The target is a YlxR domain-containing protein from Micrococcales.

Target sequence: MSGRLRARRTPTPVTVRTTGLRTCVGCRARDERSMLLRVVALPGNDSGSDPVGMAVLAPDERVRLPGRGAWLHPSLDCLDKAIQRRTFARALRLSTSVDATRVRAWITQQQV

Starting nanobody, numbered sequentially: EVQLVESGGGLVQPGGSLRLSCAASGGTSSYDFWGWFRQAPGKEREFVAAIVASSGSRAYADSVKGRFTISADNSKNTAYLQMNSLKPEDTAVYYCAKEGGSSGSDWGQGTLVTVSS

Structure prediction before any mutation:
């Protein structure tokens, strides 16, 4: 009976892909998601000398981490603009200042 | 133009300790980010630790958290990586990076750490 197959599946409707445009929180330009890094705030902060009350940002290269994301051109110029203009906190709905050290390290690693 | 010199690598037994140094000279920077990265044979370069010296904010890779400590001394324009409880999987060439000087990040030549019995 293994050759008697289950009812033919209904074809999945064609999914219309919405535009992938996002606004960079650094330079404010719109660009394709593929040109931008998703940045999220991590839950909790641990390390022994943590800054009290700062939100720790993490790069989400694979777009896998839960929560609200901000989008950033993977360049130090855009990172610096976002830090100076404090746009991460606004974009991520945070009430605190941000610690972007992990994001900076990730961008630095990409520059070879 | 910033020049970086890593030092302190060597051969050490598992469970041992090493302290790496990265001395910067030349160039100027308004931002004092320091990063340590490593590359094992056949692998991509990976993040190890970073510090923003002015604020003391630190970040570590999960694989080294609790064992490695990054620090910086702005008066000497030098960053350090204290590596404790070393494991064979820590074997790699360790690279320092500092943001400053020219556009983009500046890199050192690397220092080899071998953890082997």
């Amino acid at each position: 009976m293994s050759g008697r197959l289950r009812a033919r599946r209904t074809p999945t409707p064609v999914t219309v892909r919405t535009t992938g445009l996002r606004t960079c929180v650094g330079c404010r330009a719109r660009d394709e998601r593929s040109m931008l890094l998703r940045v999220v705030a991590l839950p909790g902060n641990d390390s022994g000398s943590d800054p009290v009350g700062m939100a720790v940002l993490a790069p989400d290269e694979r777009v896998r981490l839960p929560g609200r994301g901000a989008w950033l051109h993977p360049s130090l110029d855009c990172l610096d603009k976002a830090i100076q203009r404090r746009t991460f906190a606004r974009a991520l709905r945070l009430s605190t200042s941000v610690d972007a050290t992990r994001v900076r390290a990730w961008i630095t690693q990409q520059q070879v | 133009e910033v020049q970086l010199v890593e030092s302190g690598g060597g051969l050490v037994q598992p469970g041992g300790s090493l302290r790496l140094s990265c001395a910067a000279s030349g160039g100027t920077s308004s931002y004092d980010f320091w990063g340590w990265f490593r590359q094992a044979p056949g692998k991509e370069r990976e993040f190890v630790a970073a510090i923003v010296a002015s604020s003391g904010s630190r970040a570590y890779a999960d694989s080294v958290k609790g064992r490695f400590t990054i620090s910086a001394d702005n008066s000497k324009n030098t960053a350090y990586l204290q590596m404790n409880s070393l494991k064979p999987e820590d074997t790699a060439v360790y690279y320092c990076a500092k943001e400053g000087g020219s556009s983009g990040s500046d890199w050192g030549q690397g220092t080899l750490v071998t953890v082997s019995s």

All structures and outcomes here are computed predictions of the interface, and none was tested by experiment.

## Design 1: A59T

The mutation A59T, in the nanobody's CDR2, was predicted to be very harmful. The original alanine rested against T101 and R102 in a target helix, whereas the threonine variant could not be placed on the target with confidence. Threonine branches close to the backbone, and this spot may have had room for little more than a methyl group. The starting design remained the baseline.

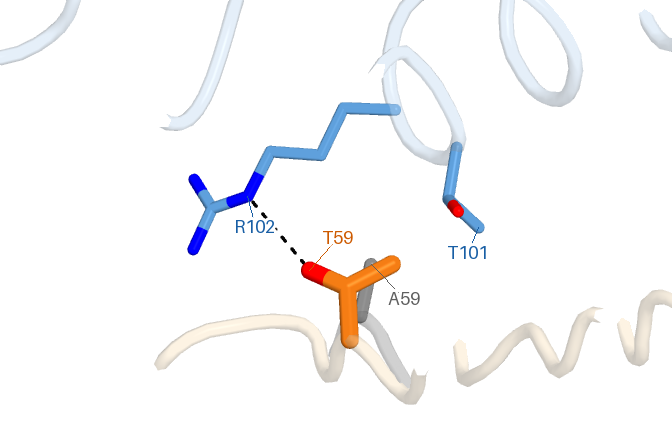
A59T beside target T101 and R102, with the old side chain in gray, the new one in orange and target residues in blue. Dashes in these pictures mark polar contacts in a single prediction; only those that persist from model to model count as bonds in the text.

## Design 2: G104L

In CDR3, G104L was predicted to be harmless, with no real gain. Neither glycine nor leucine kept a steady contact with the target. Elsewhere, binder E99 gained packing against target R104, and binder W107 against target V112, without changing the outcome. The position evidently had room for a larger side chain, but the leucine was not kept.

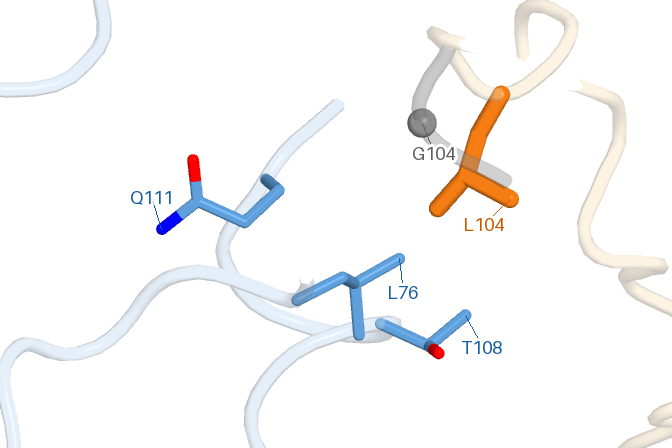
G104L with target L76, T108 and Q111.

## Design 3: F33M

Replacing a CDR1 phenylalanine through F33M was predicted to be severely damaging. The ring had lain across R104, A105 and T108 on the target helix, and without it no reliable complex emerged. Methionine is also hydrophobic, but it is narrow and flexible. A broad, rigid ring was probably needed to cover these neighboring turns of the helix.

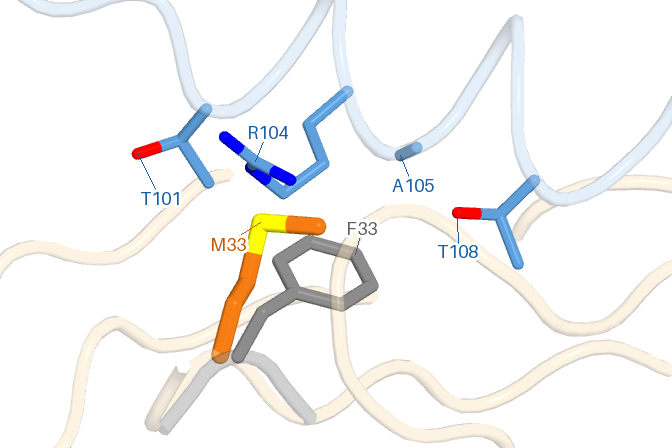
F33M laid onto the baseline's pose, with target T101, R104, A105 and T108.

## Design 4: G104E

G104E was predicted to be highly harmful. The CDR3 glycine had no lasting target contact to lose, yet the glutamate left the binding mode uncertain. Since leucine had been tolerated here, bulk alone was an unlikely cause. The negative charge may have been costly near the interface or may have disturbed the loop, though the contacts did not show how.

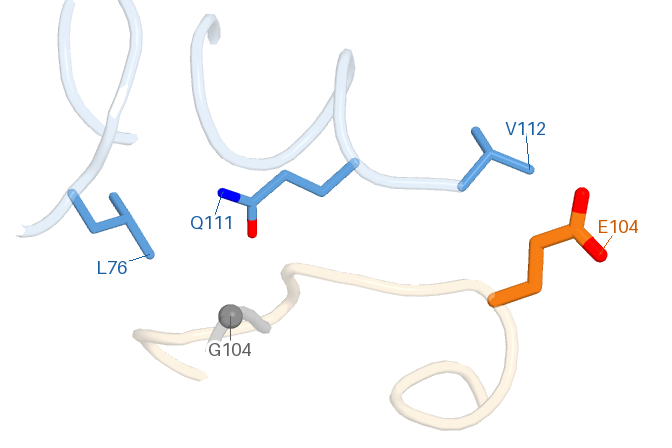
G104E superposed on the baseline's pose, with target L76, Q111 and V112.

## Design 5: A97D

At the base of CDR3, A97D was predicted to be very damaging. The alanine only grazed target T108, and the aspartate variant found no convincing placement. Side chains at the foot of this loop are often partly enclosed, so the likely problem was a charge with poor access to water and no partner to balance it.

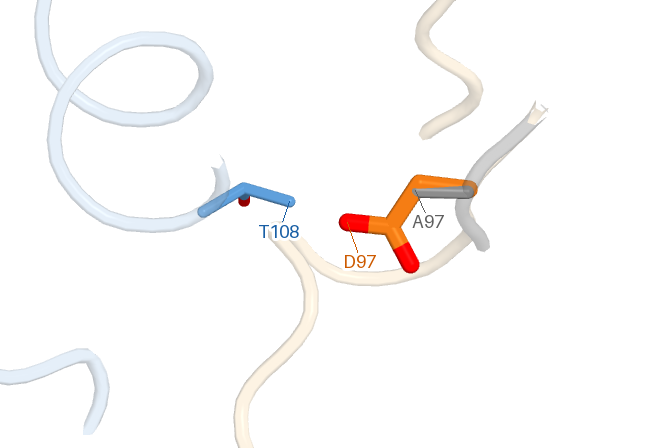
A97D laid onto the baseline's pose, with target T108.

## Design 6: S105E

Another CDR3 mutation, S105E, was predicted to be strongly harmful. The serine had no consistent contact with the target, and the glutamate variant gave no dependable complex. Added length or added charge could have been responsible, and this design could not separate the two.

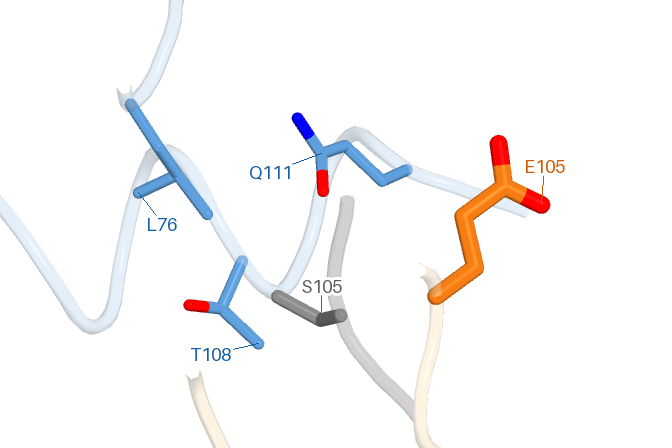
S105E superposed on the baseline's pose, with target L76, T108 and Q111.

## Design 7: Y31S

Y31S, in CDR1, was predicted to be tolerated, leaving the design about level with the baseline. The tyrosine had packed against target R104, and the much shorter serine made no regular contact. That packing apparently added little, perhaps because binder F33 and E99 also engaged the same arginine. The baseline kept its tyrosine.

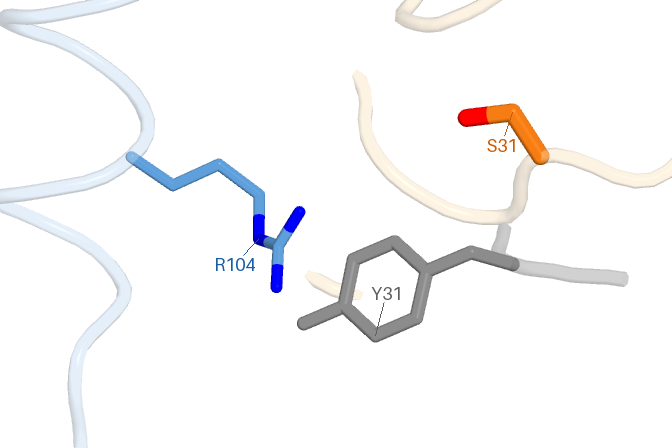
Y31S with target R104.

## Design 8: S105L

The prediction for S105L was that it would be very damaging. Like glutamate, leucine replaced a CDR3 serine that had no steady target contact and left the complex poorly defined. Because a charged and a hydrophobic residue fared alike, size or an effect on loop shape became a likelier explanation than charge.

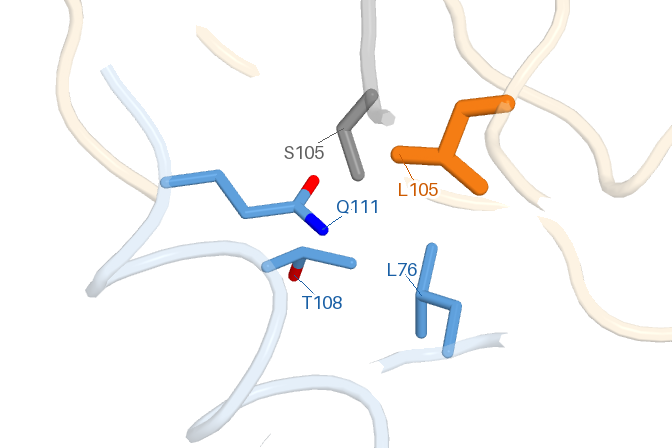
S105L with target L76, T108 and Q111.

## Design 9: S57W

In CDR2, S57W was predicted to be severely harmful. The serine had brushed target D99 and T101, where a loop leads into the helix. With tryptophan, the nanobody had no trustworthy position on the target. A light contact need not mean spare room, and the large indole may have crowded this junction.

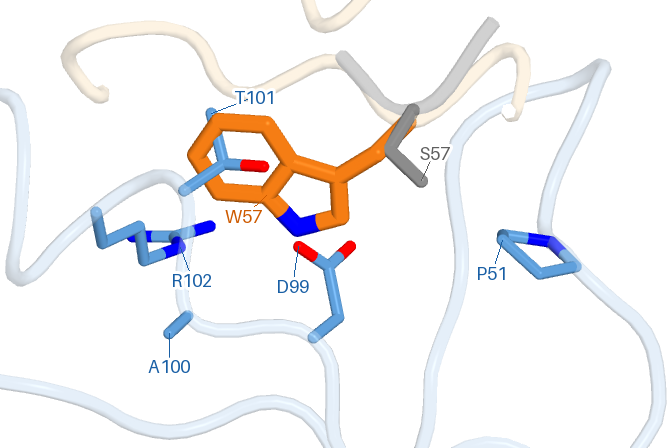
S57W laid onto the baseline's pose, with target P51, D99, A100, T101 and R102.

## Design 10: S57D

S57D was predicted to be highly damaging. The serine's light contact with target D99 and T101 gave way to an uncertain complex. Aspartate could have been repelled by target D99, but that would not account for the tryptophan result. A simpler reading was that both residues exceeded the space available.

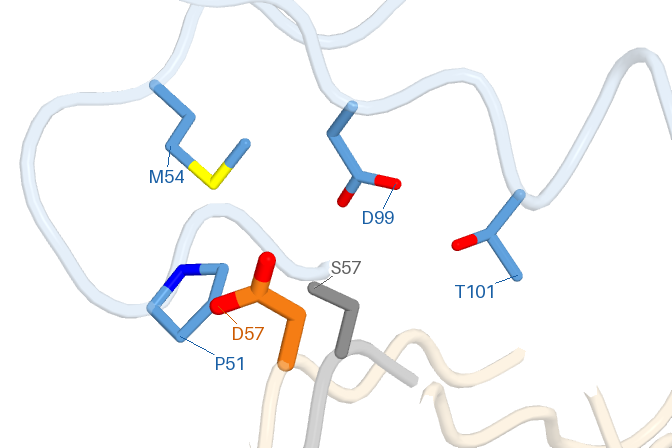
S57D with target P51, M54, D99 and T101.

## Design 11: S57H

Histidine at the same position, S57H, was predicted to be very harmful. Although it can form hydrogen bonds, it yielded no credible binding mode in place of the serine next to target D99 and T101. Bulky, acidic and polar aromatic replacements had all fared badly, suggesting that serine's small size, and perhaps its hydroxyl, suited the site.

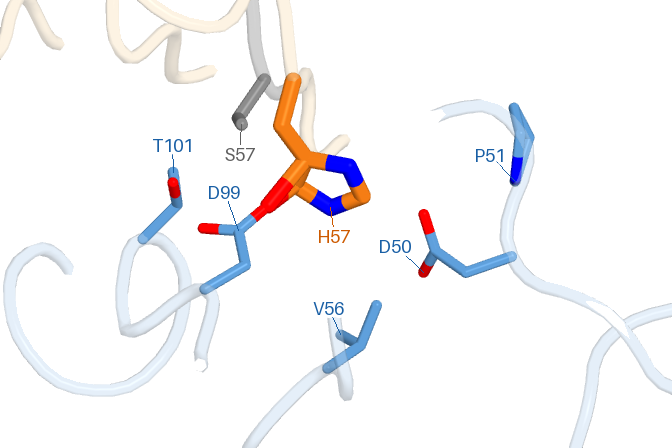
S57H with target D50, P51, V56, D99 and T101.

## Design 12: E99Q

The CDR3 mutation E99Q was predicted to be helpful. The glutamate had formed a salt bridge with target R104, but it also sat close to the negative charge of target D80. Glutamine hydrogen-bonded to both residues and packed against target L76. Binder F47 also gained a backbone hydrogen bond to target Q109.

An amide can both donate and accept hydrogen bonds, which suits a site with an acid and a base side by side. Relieving the repulsion probably outweighed losing the salt bridge. This design became the baseline.

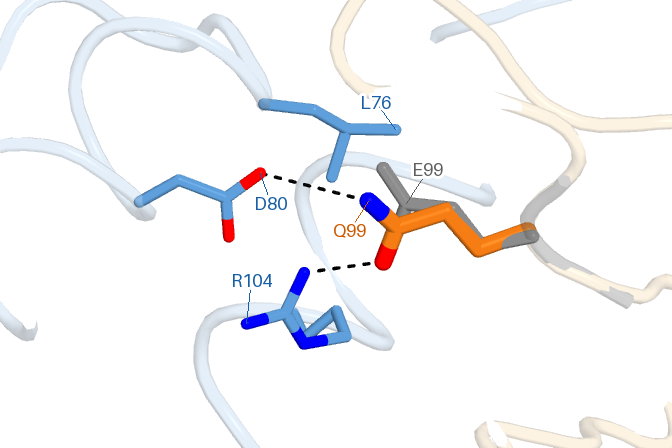
E99Q with target L76, D80 and R104.

## Design 13: Y31S

On the baseline carrying Q99, Y31S was predicted to be harmless but no improvement. Here the tyrosine both packed against and hydrogen-bonded to target R104, and serine retained neither contact. Binder Q99 gained a hydrogen bond to target T108, and binder W107 gained one to the backbone of target Q111, while F47 lost its bond to target Q109. These shifts may have offset one another, or the tyrosine may simply have mattered little. The mutation was not carried forward.

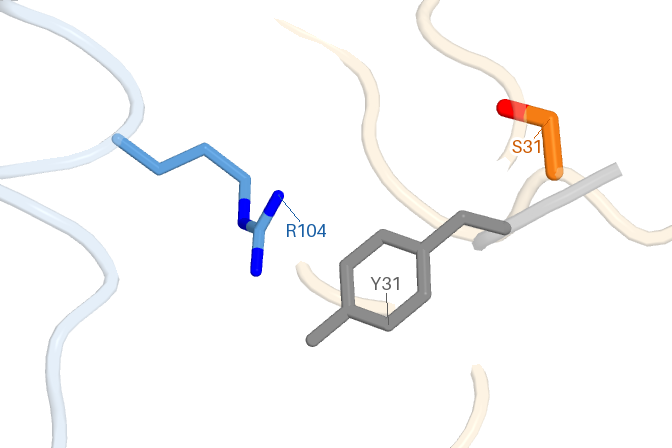
Y31S in the E99Q background, with target R104.

## Design 14: S105L

Combined with Q99, S105L was predicted to be severely damaging. In this baseline the serine hydrogen-bonded to target Q111, which a leucine side chain cannot do, and the variant had no well-supported placement. Leucine had been just as costly before that bond appeared, however, so a need for a small residue in this part of CDR3 better fitted all the results.

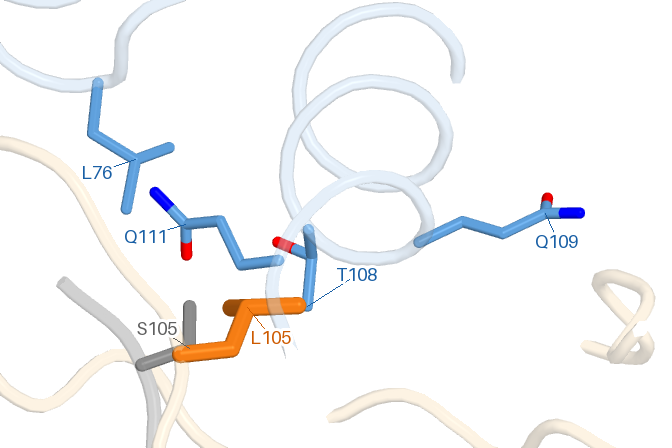
S105L laid onto the pose of the E99Q baseline, with target L76, T108, Q109 and Q111.

## Design 15: S55I

S55I, in CDR2, was predicted to be advantageous. The serine had made no persistent contact, whereas isoleucine packed against M54 and D99 in the target's loops. Nearby, binder S57 gained packing against target P51. Methionine is a natural partner for a hydrophobic side chain, and the isoleucine plausibly helped by extending the interface over surface that serine could not cover. It joined Q99 in the baseline.

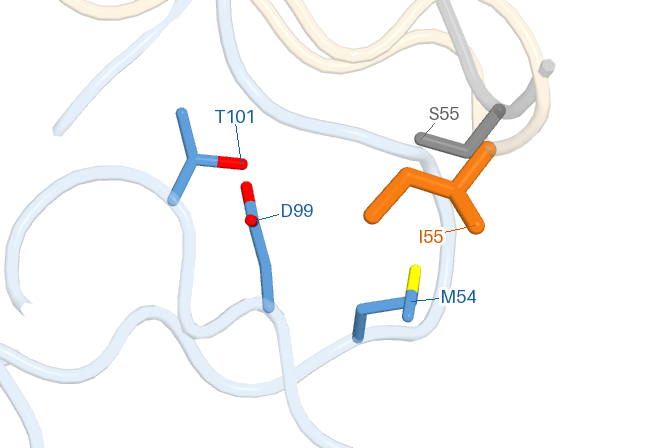
S55I with target M54, D99 and T101.

## Design 16: V52D

Also in CDR2, V52D was predicted to be helpful. Valine and aspartate both packed against target T101, so the contact at the mutated position did not explain the gain. The differences lay elsewhere. Binder Y31 now packed against and hydrogen-bonded to target D80, and binder Q99 regained a hydrogen bond to D80 that the preceding baseline had lacked. Binder K65 no longer sat near the like-charged target R102, while F47 lost its backbone bond to target Q109.

The aspartate may have acted indirectly, by adjusting the loop or the way the nanobody sat on the target. It was kept.

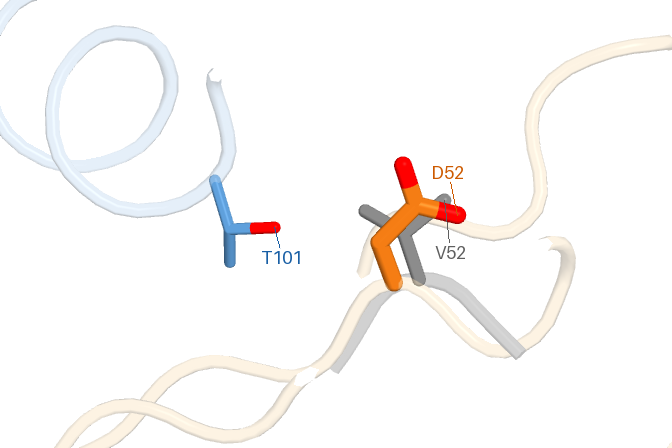
V52D with target T101.

## The resulting nanobody

The best design carried E99Q, S55I and V52D. It was predicted to be far better than the starting nanobody, and its interface was modelled with confidence.

Final sequence: EVQLVESGGGLVQPGGSLRLSCAASGGTSSYDFWGWFRQAPGKEREFVAAIDASIGSRAYADSVKGRFTISADNSKNTAYLQMNSLKPEDTAVYYCAKQGGSSGSDWGQGTLVTVSS

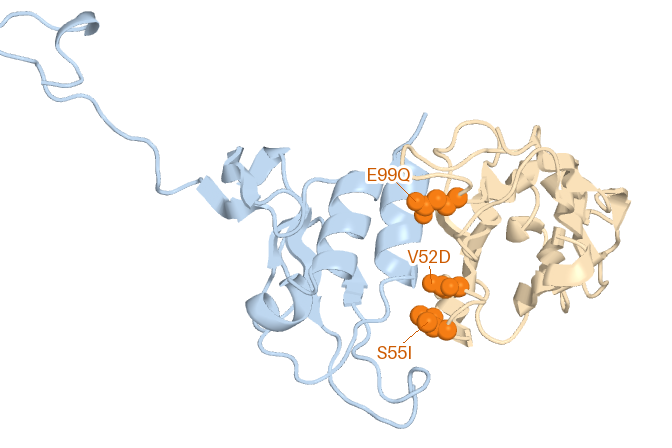
The final complex, with the target in pale blue, the nanobody in pale orange and the side chains that differ from the start as orange spheres.

## What the predictions favor

The predictions favored aromatic cover for the target helix that runs through T101 to Q109. Binder F33 lay on target R104 and A105, and methionine was no substitute. Framework residues F37, F47 and W107 together covered target A105, T108 and Q109, and R45 made a backbone hydrogen bond to Q109, although none of these four was varied.

Around that core, the favored residues were a neutral amide at binder position 99, between target D80 and R104, and a hydrophobic side chain at position 55, against target M54. Aspartate was preferred to valine at position 52, for reasons that remained unclear. Binder Y31 ended up against target D80, but it had been dispensable in both earlier backgrounds.

Small residues were favored at binder positions 57, 59, 97 and 105. In the final model, S57 hydrogen-bonded to target D99 and T101, A59 packed against target R102, and S105 hydrogen-bonded to target T108 and, through a backbone bond, to Q111. The predictions argued against enlarging any of these four, and against acidic side chains at binder positions 57, 97, 99, 104 and 105.